Client: The target is a Streptomyces SUKH-4 immunity protein from a toxin-antitoxin system: MGLPAFTGAEMSLVAVAEQGLTELTAEEVWGDGGSSPYYLLGTWLDGRIVLHGDSGAVHRLPAEGEEDDSDPQVAASLGQFVTMLQNYISGRCLLPMASSRTEREDVRDEIEDSLTAIDEGGGASRAWTYALHDND

The starting nanobody, numbered sequentially, is: QVQLVESGGGLVQAGGSLRLSCAASGSTISKYRDGWYRQAPGKQRDFLAVILRRGVALYADSVKGRFTISRDNAKNTAYLQMNSLKVEDTAVYYCAALNLNYPAETYWGQGTQVTVSS

Co-folded model of the target and the binder:
């Protein structure tokens, strides 16, 4: 099942059907001696998005120069990640219609509620939090 | 999964008011983001208003100040109060329920005609 091509929200994803996924080692991802493979899905906020080969979880790695993230998981599965992304995009379209800071905060809360309903841990991740609060 | 039935449309003089209702069945309307849209002949469907699950209402500039969206969770019904109606408000009005967990699952009512005469 291929990941859909997407560019937006400072995120760029590779369509699997057009390109094979680049495999990364656990050392390349974490700097440790783990044996699990990872697969590069794209970039987000200048950091890489990877799929953990054993668990299916999706992680966003910090960009070069960015502070390390002790909990980089953004979704427990690729399917959840796609659903969360669809919800984020749908909700983001409402931000231009909000005419006050309070209304924009309410829209962001609505989006955050939908993300955490799909994946509580991932929905609270640094990446989703940055995306929700990065300029509108 | 959710069925929506609009009511309250009809013929009204310019400057008048109408209140549209959108009764939901098969599911609780509070699980959805409820929106109102309209479509005039030969035009694309236009967004008018949306009420978020937390109760915040947002409006298109063309109707801000004249239209008010609301929801009564106890009656499982959403409303669009339309004041100061103009001839250009003539259109078929649609209620929509957007499923936040499954965005491809947008549910629409059948539409109700609003005709504003001068």
């Amino acid at each position: 099942m291929g990941l859909p091509a997407f560019t937006g929200a400072e995120m760029s994803l590779v369509a699997v059907a057009e390109q094979g996924l680049t495999e990364l080692t656990a050392e390349e991802v974490w700097g440790d001696g783990g044996s699990s493979p990872y697969y590069l899905l794209g970039t987000w906020l200048d950091g890489r998005i990877v799929l953990h080969g054993d668990s299916g979880a999706v992680h966003r790695l910090p960009a070069e120069g960015e502070e390390d993230d002790s909990d980089p998981q953004v979704a427990a599965s690729l399917g959840q990640f796609v659903t969360m992304l669809q919800n984020y995009i749908s909700g983001r379209c409402l931000l231009p219609m909000a005419s006050s800071r309070t209304e924009r905060e309410d829209v962001r809360d609505e989006i955050e509620d939908s993300l955490t309903a799909i994946d509580e841990g991932g929905g609270a991740s640094r990446a989703w939090t940055y995306a929700l609060h990065d300029n509108d | 999964q959710v069925q929506l039935v609009e009511s309250g449309g009809g013929l009204v003089q310019a400057g008048g008011s109408l209140r549209l209702s959108c009764a939901a069945s098969g599911s609780t309307i509070s699980k959805y983001r409820d929106g109102w849209y309209r479509q005039a002949p030969g035009k694309q469907r236009d967004f008018l208003a949306v009420i978020l699950r937390r109760g915040v209402a947002l409006y298109a500039d063309s109707v801000k100040g004249r239209f008010t969206i609301s929801r009564d969770n106890a009656k499982n019904t959403a409303y669009l109060q339309m004041n100061s109606l103009k001839v250009e408000d003539t259109a078929v009005y649609y209620c929509a329920a957007l499923n936040l967990n499954y965005p491809a699952e947008t549910y629409w009512g059948q539409g109700t005609q609003v005709t504003v005469s001068s």

How does it sit?

Consultant: On a mostly helical surface. Binder Arg33 and Arg54 form salt bridges to an acidic patch, while binder Phe47, Leu52 and Leu58 cover nonpolar spots including target Met97 and Val107. CDR3 reaches target Gln86 and Asn87. All structures and outcomes here are computed, not measured.

Client: What does Leu52Asp + Leu58Ile do in CDR2?

Consultant: Leu52 rests against target Val107 and Glu110, and Leu58 against target Met97, Ala98 and Glu103. Predicted binding is far weaker, and no reliable pose emerges. A carboxylate beside target Glu110 may be repelled, though neither replacement is isolated.

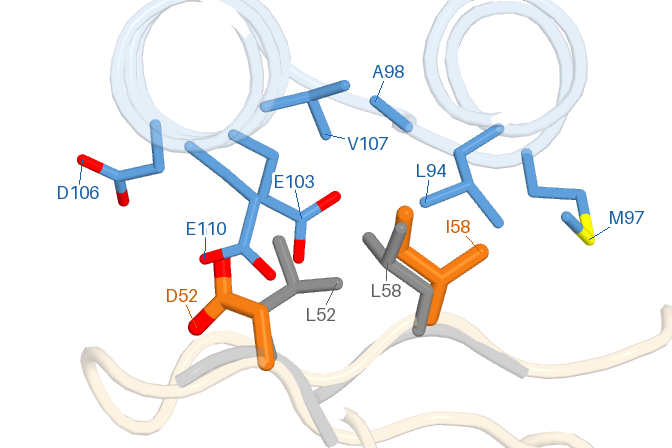
Leu52Asp + Leu58Ile overlaid on the earlier pose near target Met97, Val107 and Glu110, with old side chains gray, new ones orange and target residues blue. Dashes in these pictures mark polar contacts in a single prediction; the text counts only contacts that most of the models share.

Client: And Arg33Leu + Leu58Arg?

Consultant: Arg33, in CDR1, pairs with target Glu110, hydrogen-bonds to target Ser90 and touches target Leu94; Leu58 covers target Met97. This is a much poorer predicted binder, without a convincing placement. Removing a salt bridge and putting charge on a nonpolar patch could both hurt.

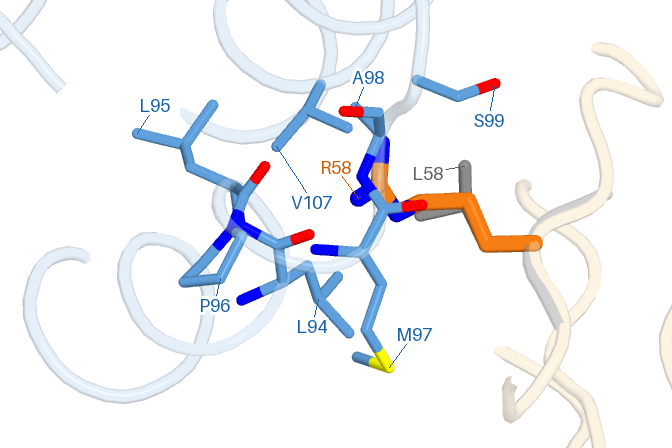
Leu58Arg overlaid on the earlier pose near target Leu94, Met97 and Ala98.

Client: What about Tyr102Asn in CDR3?

Consultant: Tyr102 has no stable target contact. The replacement is expected to enhance affinity, making this the running best. Asn102 only grazes target Gln86, so contacts don't explain the gain.

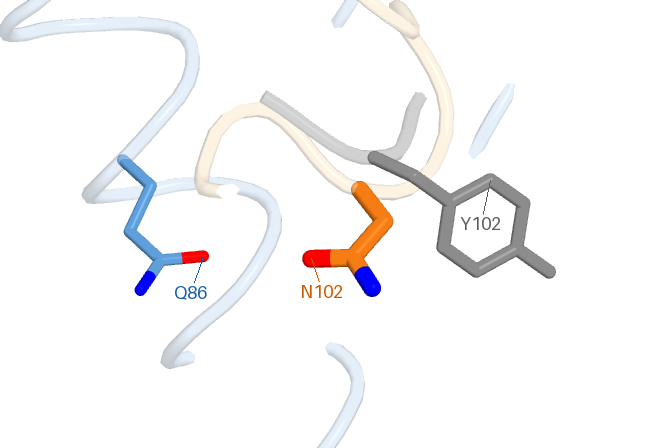
Tyr102Asn beside target Gln86.

Client: Next door, Asn101Ala?

Consultant: Asn101 brushes target Thr83. Predicted binding is weaker than for the running best. Alanine skims target Thr83, Asn87 and Ile118; perhaps the loop prefers a polar side chain here.

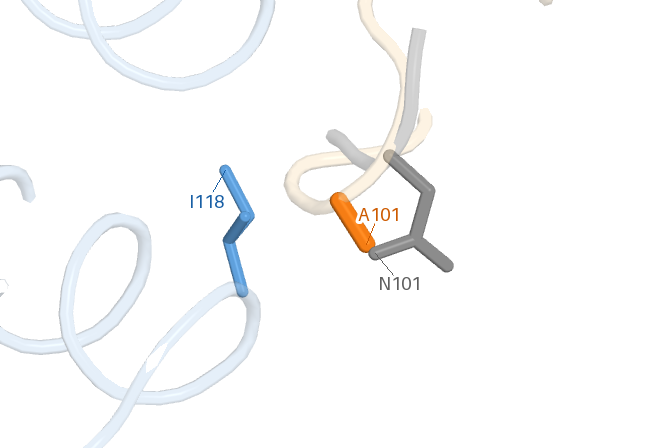
Asn101Ala beside target Ile118.

Client: How does Leu52Phe + Pro103Leu fare?

Consultant: Leu52 meets target Asp106, Val107 and Glu110; Pro103 meets target Gln86 and Asn87. The variant is a poorer predicted binder. Leu103 keeps those partners and Phe52 reaches target Leu94, but the salt bridges to target Glu110 and Asp109 disappear. Extra bulk may displace the binder's arginines.

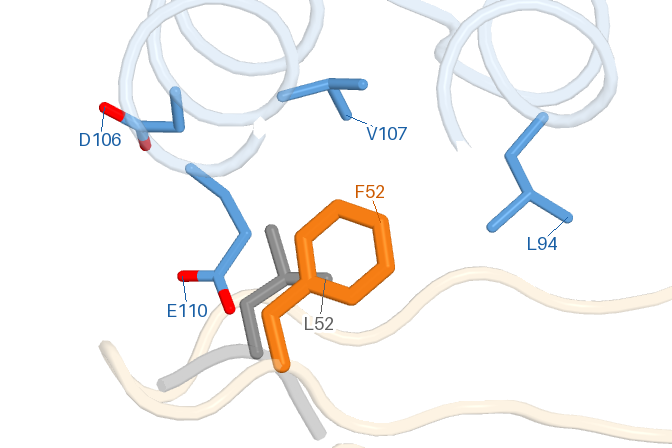
Leu52Phe among target Leu94, Val107 and Glu110.

Client: And Leu98Phe + Asn102Ser?

Consultant: The old residues lightly touch target Ser90 and Gln86, respectively. The pair is expected to reduce affinity. Neither new residue holds a contact, and binder Arg33 loses its hydrogen bond to target Ser90, possibly because CDR3 shifts.

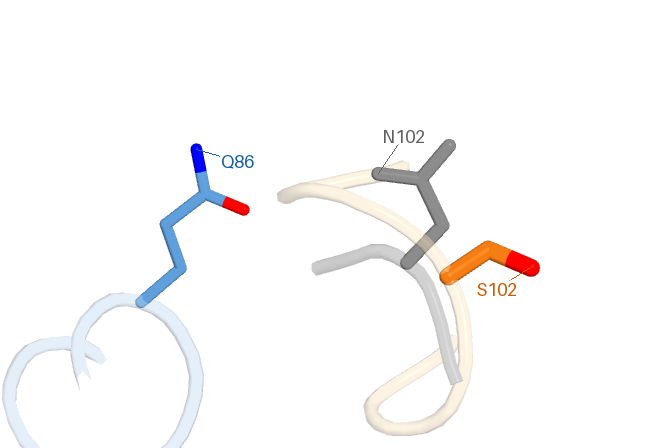
Asn102Ser near target Gln86.

Client: What happens with Arg54Pro?

Consultant: Arg54 forms salt bridges with target Asp109 and Asp113. Predicted binding is much weaker, with no dependable pose. Proline cannot pair with those acids and may also distort CDR2.

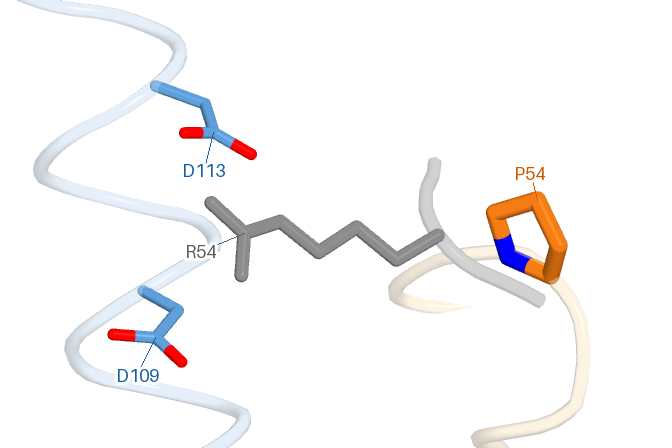
Arg54Pro overlaid on the earlier pose near target Asp109 and Asp113.

Client: And Arg53Thr + Asn101Thr?

Consultant: Arg53 leans on target Asp113 and has a backbone hydrogen bond with target Glu110; Asn101 grazes target Thr83. Predicted binding is essentially unchanged, so the running best stays. Thr53 adds a hydrogen bond to target Glu110 and Thr101 meets target Ala117 and Ile118, but binder Pro103 leaves target Gln86. Gains and losses may cancel.

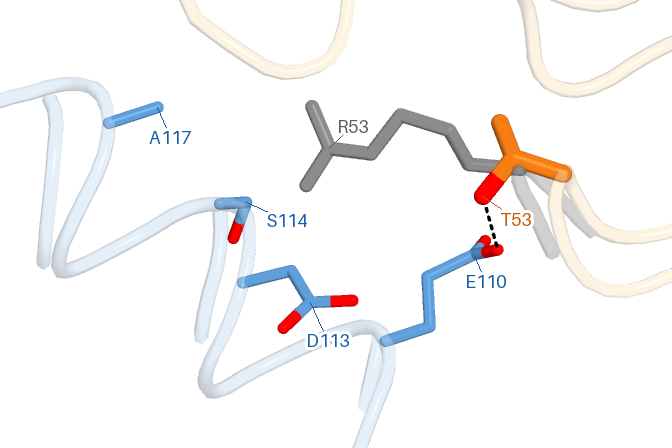
Arg53Thr near target Glu110 and Asp113.

Client: What about Val56Thr + Leu98Trp?

Consultant: Val56 lies against target Asp106, and Leu98 skims target Ser90. This is a better predicted binder and becomes the running best. Thr56 hydrogen-bonds to target Asp106 and touches target Glu103, while Trp98 has no lasting contact. A hydroxyl plausibly suits this acidic spot better than a methyl, though either replacement could be responsible.

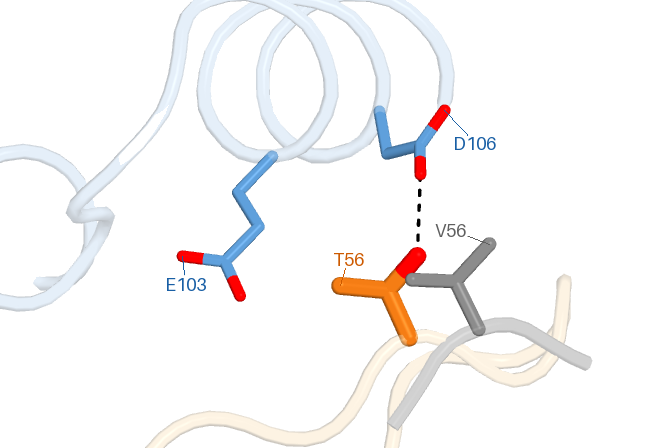
Val56Thr beside target Glu103 and Asp106.

Client: From there, Thr56Arg + Leu58Met?

Consultant: Thr56 has those contacts, and Leu58 covers target Leu94, Met97, Ala98 and Glu103. Predicted binding weakens. Arg56 gains a salt bridge to target Asp106, but Met58 trades target Leu94 and Met97 for Val107. The lost packing may outweigh the new charge pair.

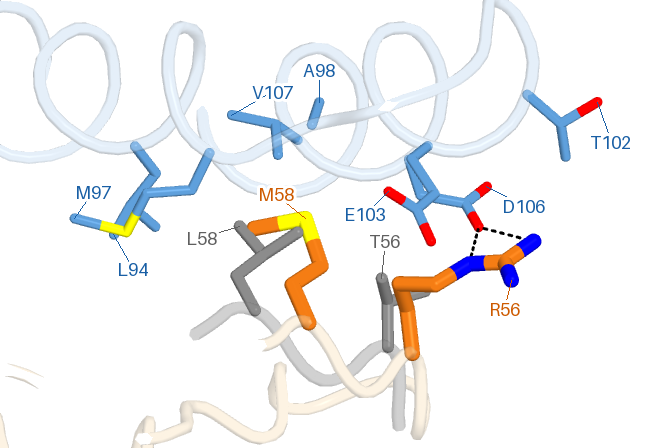
Thr56Arg + Leu58Met near target Leu94, Met97 and Asp106.

Client: And Arg33Gly + Leu100Glu?

Consultant: Arg33 holds target Ser90, Leu94 and Glu110; Leu100 touches target Glu110 and has a backbone hydrogen bond with target Asn87. This pair is expected to reduce affinity sharply. Gly33 keeps no steady contact, and Glu100 merely brushes target Ser114. Losing a positive charge and adding a negative one probably suits this acidic helix badly.

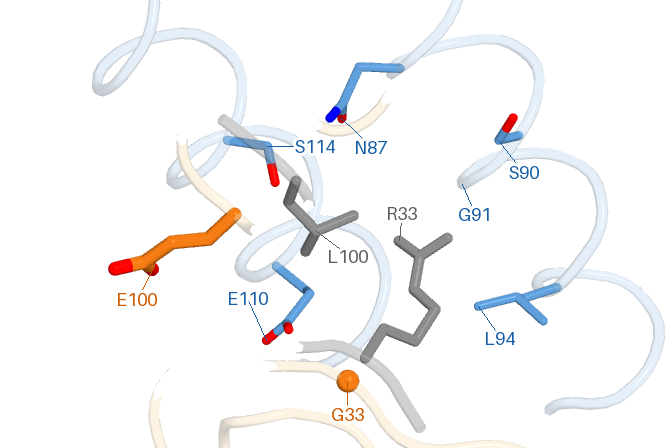
Arg33Gly + Leu100Glu near target Ser90, Glu110 and Ser114.

Client: What does Arg53Thr + Glu105Pro do?

Consultant: Arg53 has its backbone bond with target Glu110, while Glu105 lacks a steady contact. Predicted binding is stronger, and both replacements carry forward. Thr53 adds a hydrogen bond and packing with target Glu110. Binder Arg33 and Leu100 gain hydrogen bonds to target Ser114, as Arg33 leaves target Ser90 and Leu94. Proline may stiffen CDR3 or remove an unfavorable charge, but its share isn't isolated.

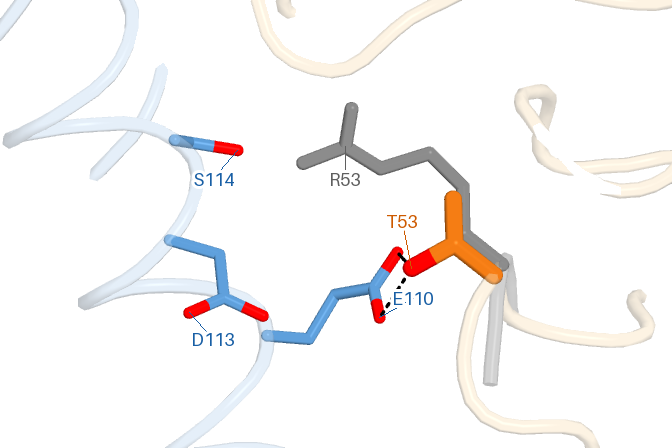
Arg53Thr near target Glu110, Asp113 and Ser114.

Client: And Val50Leu + Tyr59Gly?

Consultant: Val50 grazes target Leu94, and Tyr59 target Met97. Expected affinity is about the same, so neither is kept. Leu50 sits more firmly on target Leu94, while Gly59 stays marginal. Both positions seem to tolerate some change in size.

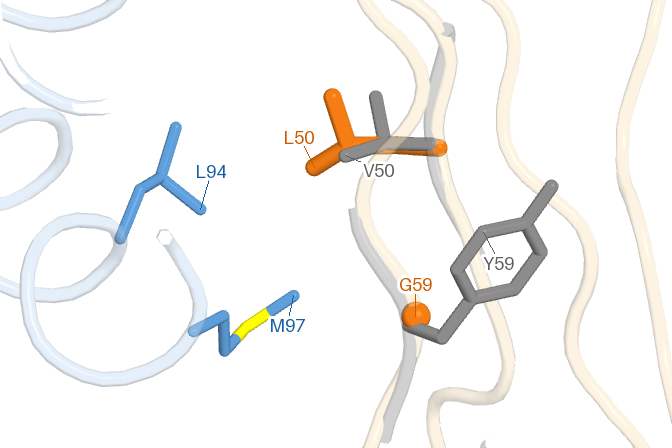
Val50Leu + Tyr59Gly near target Leu94 and Met97.

Client: How about Leu100Phe?

Consultant: Leu100 fits against target Glu110, Asp113 and Ser114, with a backbone hydrogen bond to that serine. The variant is a far poorer predicted binder. Phe100 loses target Glu110, and both it and binder Arg33 lose their bonds to target Ser114. The ring is probably too bulky.

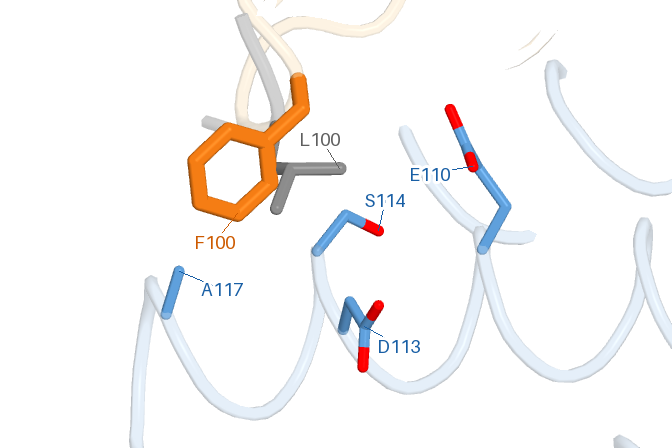
Leu100Phe among target Glu110, Asp113 and Ser114.

Client: And Arg33Leu + Asn101Thr?

Consultant: Arg33 bonds to target Glu110 and Ser114; Asn101 has a backbone hydrogen bond with target Asn87. Together the replacements are expected to reduce affinity. Thr101 keeps that bond, but Leu33 only rests on target Glu110, suggesting that arginine's polar contacts are missed.

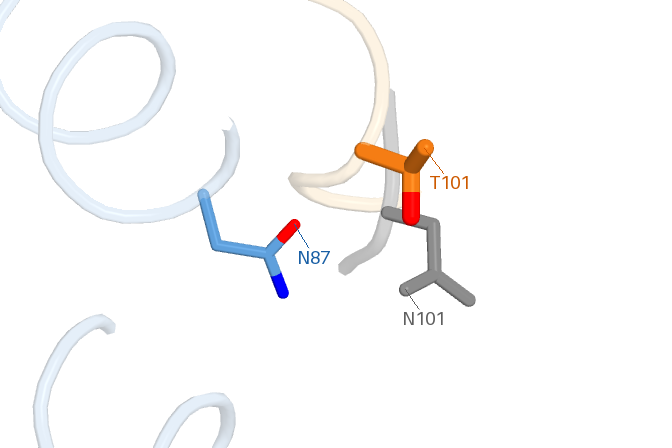
Asn101Thr beside target Asn87, with the old binder overlaid on the new pose.

Client: What about Asn102Leu?

Consultant: Asn102 now skims target Asn87. Predicted binding is weaker. Leu102 gains a backbone hydrogen bond there, but both bonds to target Ser114 vanish, perhaps through a shift in the loop.

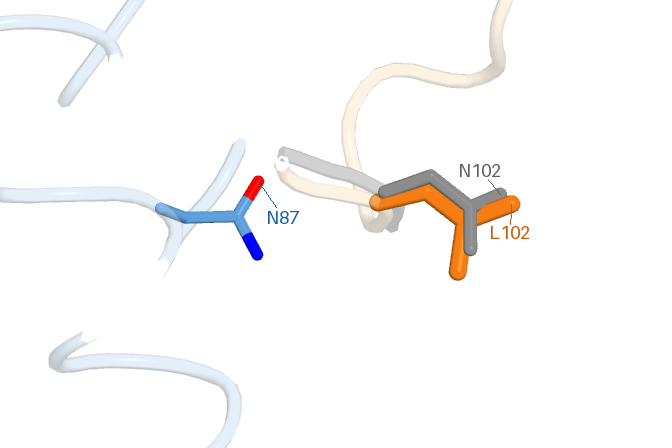
Asn102Leu beside target Asn87.

Client: And Val50Asp?

Consultant: Val50 lightly touches target Leu94. Aspartate makes a poorer predicted binder. That faint contact persists, but both bonds to target Ser114 are lost. A carboxylate is probably costly beside a nonpolar residue on an acidic face.

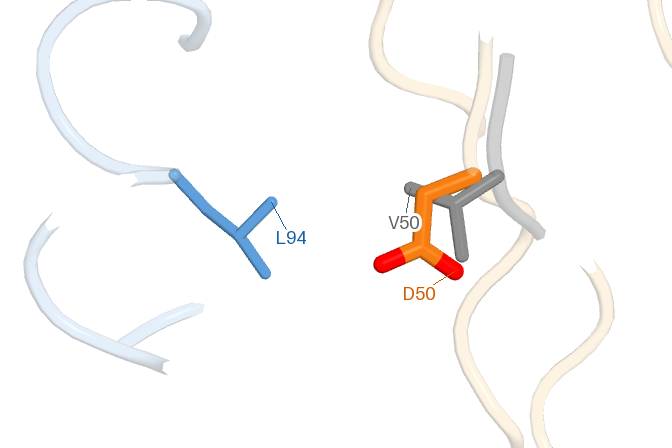
Val50Asp beside target Leu94.

Client: Which design comes out best overall?

Consultant: The one carrying Arg53Thr + Val56Thr + Leu98Trp + Tyr102Asn + Glu105Pro, a far better predicted binder than the start, with a confidently modelled interface: QVQLVESGGGLVQAGGSLRLSCAASGSTISKYRDGWYRQAPGKQRDFLAVILTRGTALYADSVKGRFTISRDNAKNTAYLQMNSLKVEDTAVYYCAAWNLNNPAPTYWGQGTQVTVSS

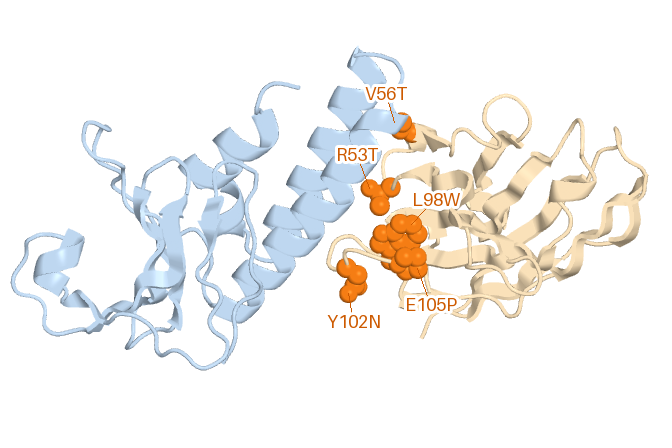
The final complex, with the target pale blue, the binder pale orange and side chains that differ from the start as orange spheres.

Client: So what does this target want from a binder?

Consultant: The predictions favor arginines at binder positions 33 and 54, facing target Glu110, Asp109 and Asp113. They favor leucines at 52, 58 and 100, with Phe47 and Pro103 adding packing. Threonines at 53 and 56 offer hydrogen bonds to target acids, although neither benefit is isolated, and asparagine does best among the residues tried at 102.

They argue against acids at binder positions 50, 52 and 100, aromatic rings at 52 and 100, and proline at 54, though some of that evidence comes from paired replacements. An added contact seems a poor trade if it costs the existing salt bridges, the packing on target Met97 or the hydrogen bonds to target Ser114.